The target is the bacterial tryptophan synthase alpha chain.

Target sequence: MLRGRGPVAGARIGACAGRRQTLGAEKPGHAGSDRAFRTRRQGYADADKSHRPRPVCRQPTQRGAGQVKPHARISAALRDANAAGKTGLVPYITAGYPDKDLFIDTLRKIAAVADCVEVGVPFSDPMADGVTIQRASQQAIASGVSLRWILQQLEAAGDLGVPIILMSYLNPLLVFGYEQLADACLHSGVCGFIVPDLPLEEGDDFRAALDGCDLALIQLVTPATPPERMKILCAASKGFVYAVTIRGITGGAKALPAEVPAYLDGVRAIAEIPVCAGFGIRSAEQVASLGRHADGVIVGSALVEQLEAGNDPTDFLTALR

Starting binder sequence: MRFTPEELEEARKEHRNFVRAFMKILDGDGGGDDDDEQLIEDFEEAQWNFHRRMRELRRRQRR

Every structure and outcome here is computed, and none is measured by experiment.

Q: In the starting binder, Phe22 rests against the target's Met167, Tyr169, Pro196 and Leu220, Arg20 grazes its Met127, and Gln61 has no steady contact. Do R20F, F22R and Q61L together strengthen binding?

A: No, predicted binding gets far weaker, and the variant has no reliable placement on the target. Putting a charge into Phe22's largely hydrophobic pocket is the likeliest cause, though the mutations are not tested separately.

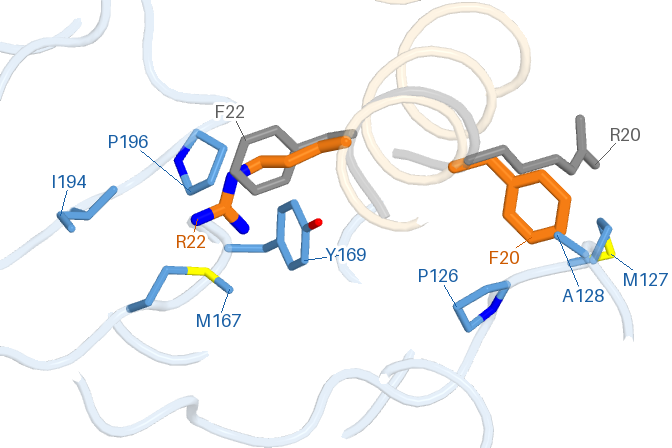
F22R and R20F, overlaid on the earlier pose near the target's Met127, Met167 and Tyr169, with old side chains gray, new ones orange and target residues blue. Dashes in these pictures mark polar contacts in a single prediction; some don't hold up in repeat predictions, and the text doesn't count them.

Q: M1F and D33K change binder residues with no steady contact, while F22M replaces the ring in that same pocket. How does this variant fare against the running best?

A: It is predicted to fare much worse, with no dependable pose. Methionine is hydrophobic but flexible, so the pocket may need a rigid ring as well as a nonpolar side chain.

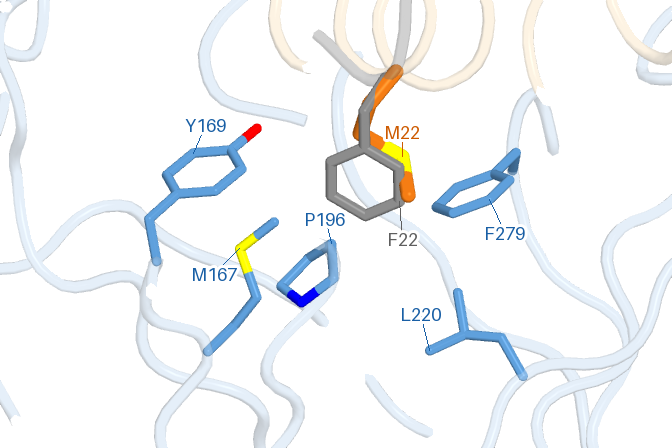
F22M beside the target's Met167, Tyr169, Pro196 and Leu220.

Q: The binder's His15 lies against the target's Asp197 and hydrogen-bonds to it, while Gln47 only brushes the target's Thr222. Are H15F and Q47M tolerated without loss of affinity?

A: No, much predicted affinity is lost, and the binder's position becomes uncertain. Phenylalanine keeps a ring but cannot donate a hydrogen bond to Asp197, which may explain the loss.

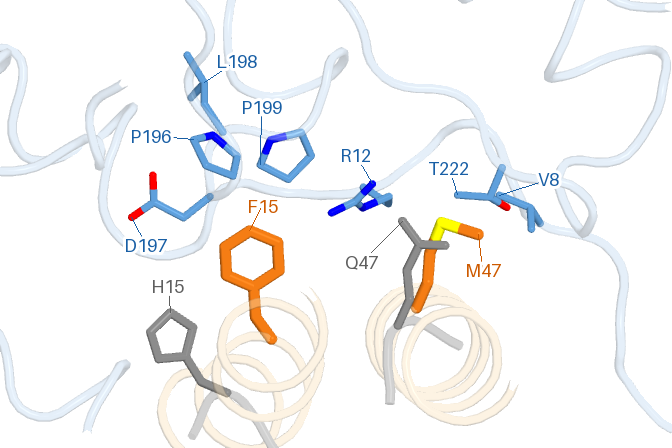
H15F and Q47M near the target's Asp197, Pro199 and Thr222.

Q: The binder's Ile25 touches the target's Phe279. Its Asp27 contacts the target's Val131, Thr132 and Ser301, with hydrogen bonds to Thr132, Arg282 and Ser301. True or false: relative to the running best, I25T with D27P would favor binding.

A: False; the pair is predicted to disfavor binding strongly, and no clear pose emerges. Proline lacks a backbone NH and may distort the end of the first helix, while threonine offers Phe279 less nonpolar surface.

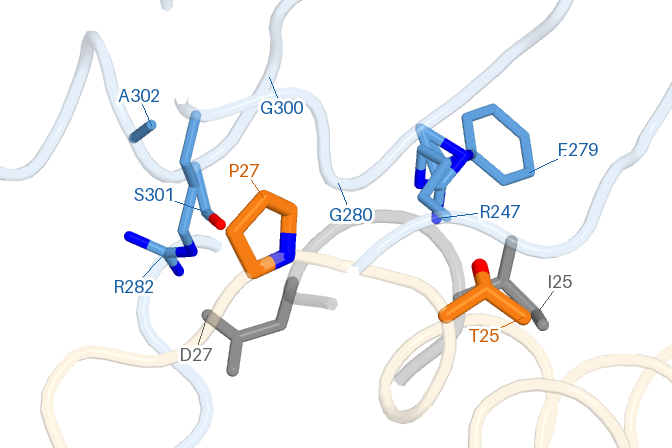
D27P and I25T, overlaid on the earlier pose near the target's Phe279, Arg282 and Ser301.

Q: The binder's Leu26 leans on the target's Ile133, and its Arg12 has no lasting partner. Tell me whether R12Y with L26V affects binding.

A: It seems to: predicted binding weakens. The binder adopts a different pose, with Val26 against the target's Phe279 and Tyr12 still unpartnered. Valine may be too short to hold the original arrangement.

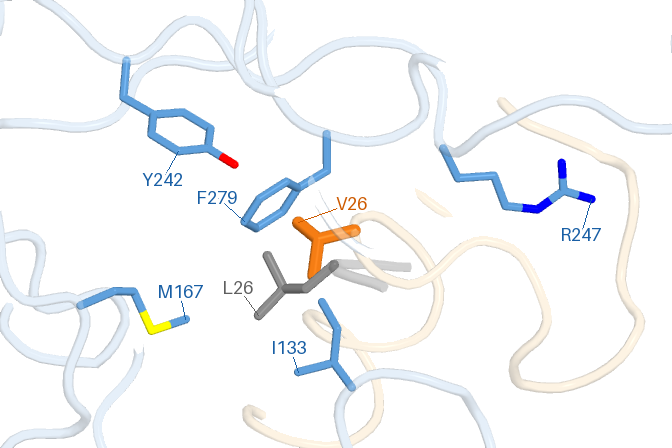
L26V near the target's Ile133, Tyr242 and Phe279.

Q: The binder's Phe43 sits against the target's Thr222, while its Met1 and Arg12 make no steady contact. Do M1F, R12E and F43H strengthen binding?

A: No, modelled binding gets far weaker, and the complex cannot be placed with confidence. Only F43H alters an established contact, so a smaller, more polar ring there is a plausible but unproven cause.

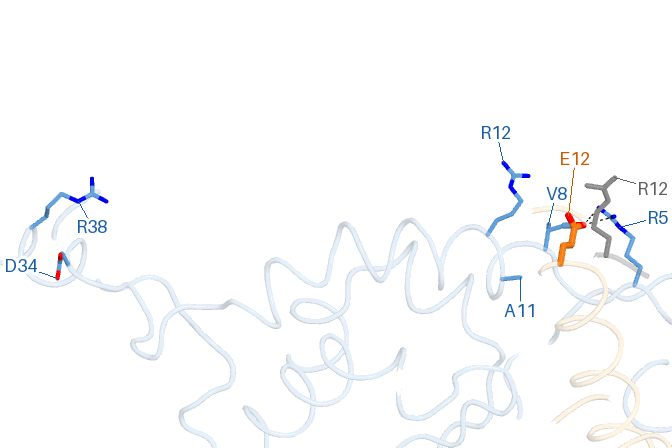
R12E near the target's Arg5, Val8 and Arg12.

Q: The binder's Ile40 nestles against the target's Pro223 and Ile246, and its Asp33 has no steady partner. How does the D33E, I40L variant compare with the running best?

A: It is predicted to fare better and becomes the running best. In a shifted pose, Leu40 keeps both partners, Glu33 reaches the target's Lys254, and the binder's Arg16 meets the target's Met127. Glutamate's extra reach may help, as may leucine's greater preference for helices.

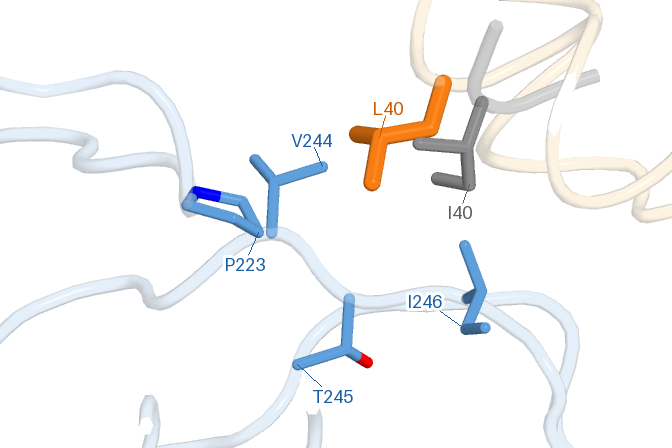
I40L beside the target's Pro223, Val244 and Ile246.

Q: The binder's His15 hydrogen-bonds to the target's Asp197, its Met23 touches the target's Gln134 and Tyr169, and its Arg62 has no steady contact. Are H15I, M23L and R62H tolerated without loss of affinity?

A: No, computed affinity falls sharply, with no trustworthy pose. Isoleucine, like phenylalanine, cannot hydrogen-bond to Asp197, although branched leucine may also fit poorly at position 23.

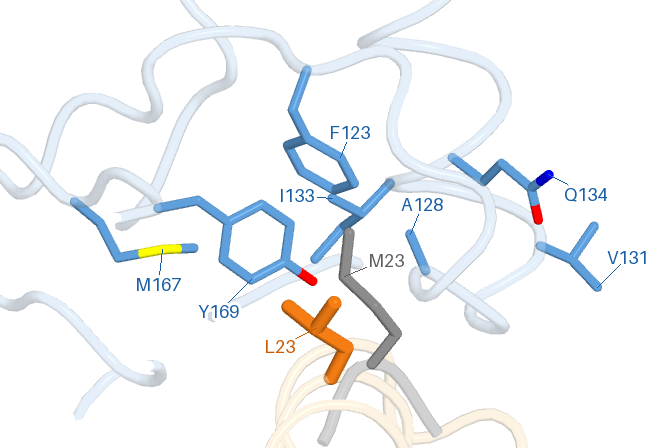
M23L near the target's Ile133, Gln134 and Tyr169.

Q: The binder's Leu26 still touches the target's Ile133, and its loop residue Asp29 has no regular partner. True or false: L26K with D29E would favor binding.

A: True, by prediction, and both mutations join the running best. As the pose shifts, Lys26 lies along the target's Tyr92, Ile133 and Met167, forms a salt bridge with Glu118 and hydrogen-bonds to Tyr242. Glu29 hydrogen-bonds to the target's Thr132, despite the like charge of Glu305 nearby. Lysine probably suits this site because its hydrocarbon stem crosses nonpolar surface to reach an acid, though either mutation could contribute.

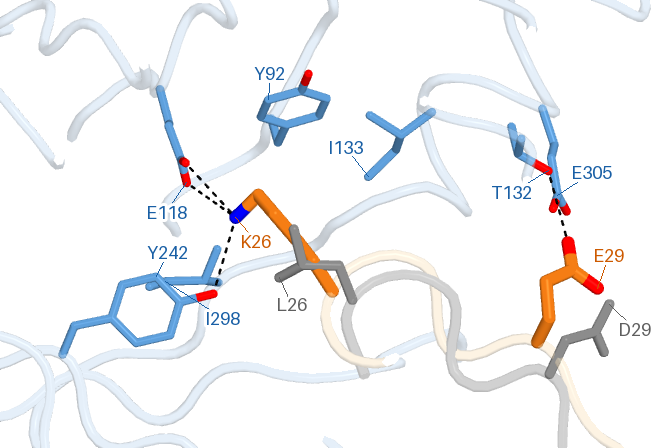
L26K and D29E with the target's Glu118, Thr132, Tyr242 and Glu305.

Q: The binder's Met23 touches the target's Gln134 and Tyr169. Its Asp27 contacts the target's Thr132 and hydrogen-bonds to Ser301, close to acidic Glu305, while its Gln61 remains unengaged. Tell me whether M23E, D27F and Q61A affect binding.

A: They seem to: predicted binding improves, and all three are carried forward. Glu23 hydrogen-bonds to Gln134 and Tyr169 and touches the target's Ile133. Phe27 settles against the target's Tyr92, Ile133, Met167, Gly300 and Ser301, keeping the backbone hydrogen bond to Ser301. Ala61 makes no contact.

The pose shifts, and the binder's Lys26 gives up Tyr92 and Met167. New hydrogen bonds, a buried ring and less charge repulsion probably outweigh such losses.

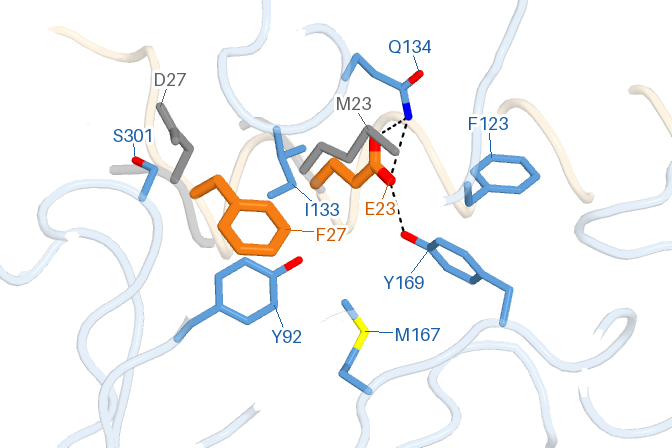
D27F and M23E among the target's Tyr92, Ile133, Gln134, Tyr169 and Ser301.

Q: The binder's Phe18 covers the target's Pro196 and Asp197, while its Lys26 pairs with the target's Glu118, hydrogen-bonds to Tyr242 and touches Phe279. Do F18H and K26I strengthen binding?

A: No, predicted binding gets much weaker. In a shifted pose, His18 hydrogen-bonds to the Pro196 backbone and still touches Asp197. Ile26 contacts the target's Tyr242 and Val244 but loses the salt bridge and hydrogen bond. Leaving Glu118 unpaired is a likely cost, and histidine may cover Pro196 less well.

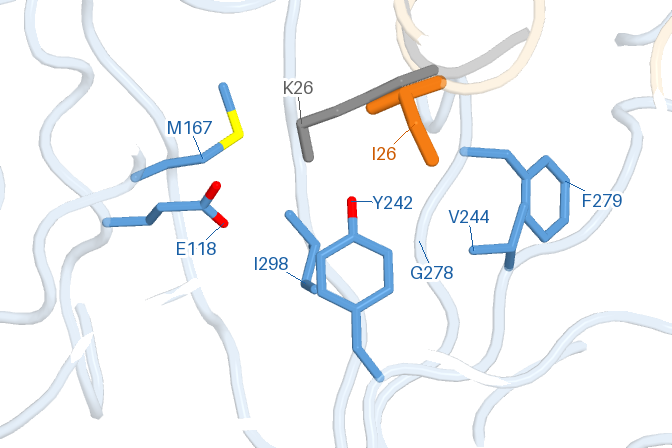
K26I near the target's Glu118, Tyr242 and Val244.

Q: The binder's His15 now touches the target's Ile13 as well as hydrogen-bonding to Asp197, and its Arg2 has no steady contact. How does the R2N, H15W variant fare?

A: It is predicted to fare about equally, so the running best stands. The pose shifts, Asn2 stays free, and Trp15 contacts the target's Phe123 and Asp125 while keeping the hydrogen bond to Asp197. Tryptophan's ring NH probably substitutes for histidine's, which phenylalanine and isoleucine cannot do.

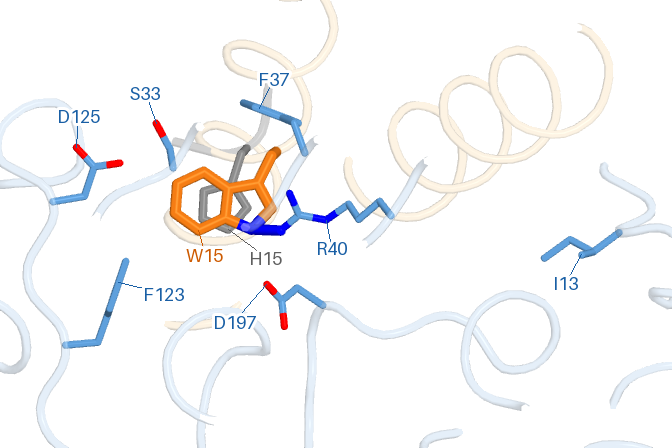
H15W beside the target's Phe123, Asp125 and Asp197.

Q: The binder's His15 engages the target's Ile13 and Asp197, its Ile25 touches the target's Phe279, and its Arg62 is unpartnered. Are H15I, I25F and R62H tolerated without loss of affinity?

A: No, predicted affinity drops. Neither Ile15 nor His62 finds a steady partner, though Phe25 contacts both Phe279 and the target's Val244. The pose shifts, and the binder's Phe27 loses the target's Gly300 and Ser301. The missing bond to Asp197 is again a suspect, as is the extra bulk at position 25.

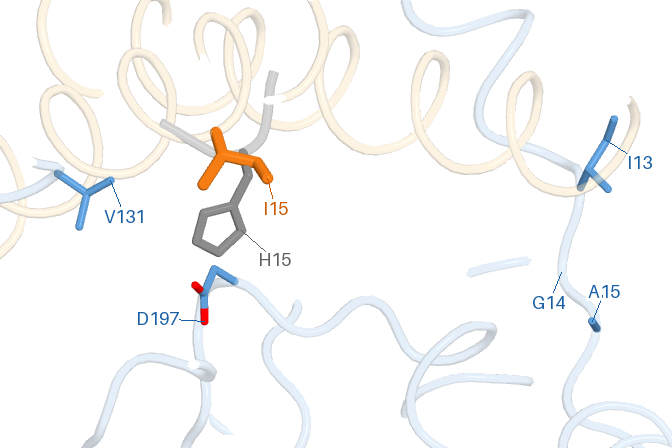
H15I near the target's Ile13 and Asp197.

Q: The binder's Arg12 only skims the target's Ile13, and its Arg2 has no steady partner. True or false: R2Q with R12E would favor binding.

A: False; predicted binding is essentially unaffected, and neither mutation is kept. The pose shifts, Gln2 stays free, and Glu12 merely grazes the target's Arg3, Gly4, Pro7 and Val8. Both positions appear peripheral, which suggests that R12E was not the main problem when combined with M1F and F43H.

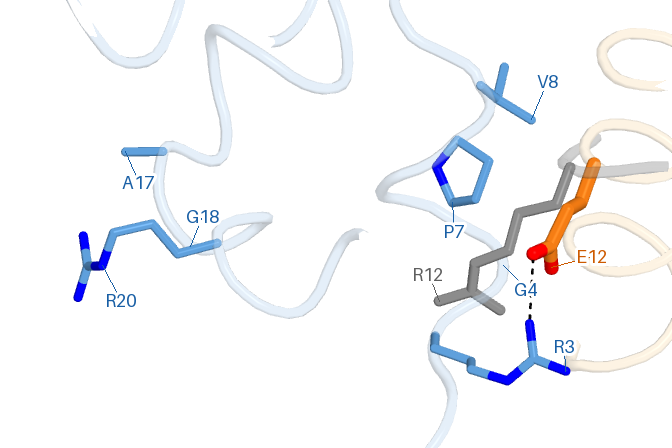
R12E near the target's Arg3, Gly4, Pro7 and Val8.

The best design overall carries M23E, L26K, D27F, D29E, D33E, I40L and Q61A. It has a confidently modelled interface and is predicted to bind far better than the starting binder.

Final binder sequence: MRFTPEELEEARKEHRNFVRAFEKIKFGEGGGEDDDEQLLEDFEEAQWNFHRRMRELRRRARR

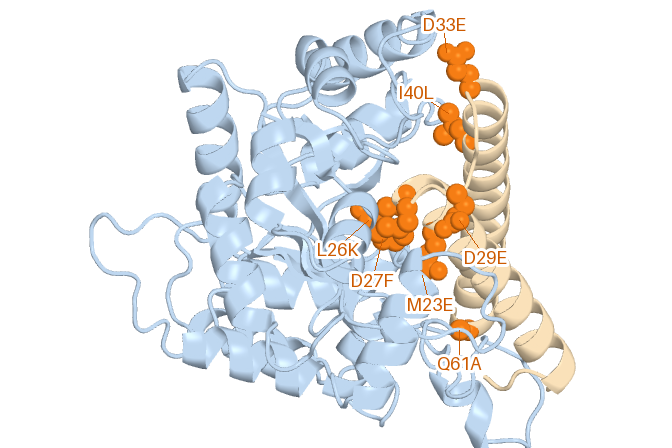
The final complex, with the target pale blue, the binder pale orange and side chains that differ from the start as orange spheres.

On the binder's first helix, the predictions favor phenylalanines at 18, 22 and 27, against the target's Pro196, Met167 and Tyr92. They also favor polar groups with specific target partners: a ring that donates a hydrogen bond at 15 for Asp197, glutamate at 23 for Gln134 and Tyr169, and lysine at 26 for Glu118 and Tyr242. In the following loop, glutamate at 29 reaches the target's Thr132.

On the second helix, the favored design sets Leu40 against the target's Pro223 and Ile246, and Phe43 and Glu44 against its Thr222. The binder's Asp36 and Arg58 form salt bridges with the target's Arg247 and Glu202.

The predictions argue against purely nonpolar side chains at binder position 15, short branched ones at 26, proline at 27, and losing the ring at 22 or 43. Because every variant combines mutations, each preference remains an inference.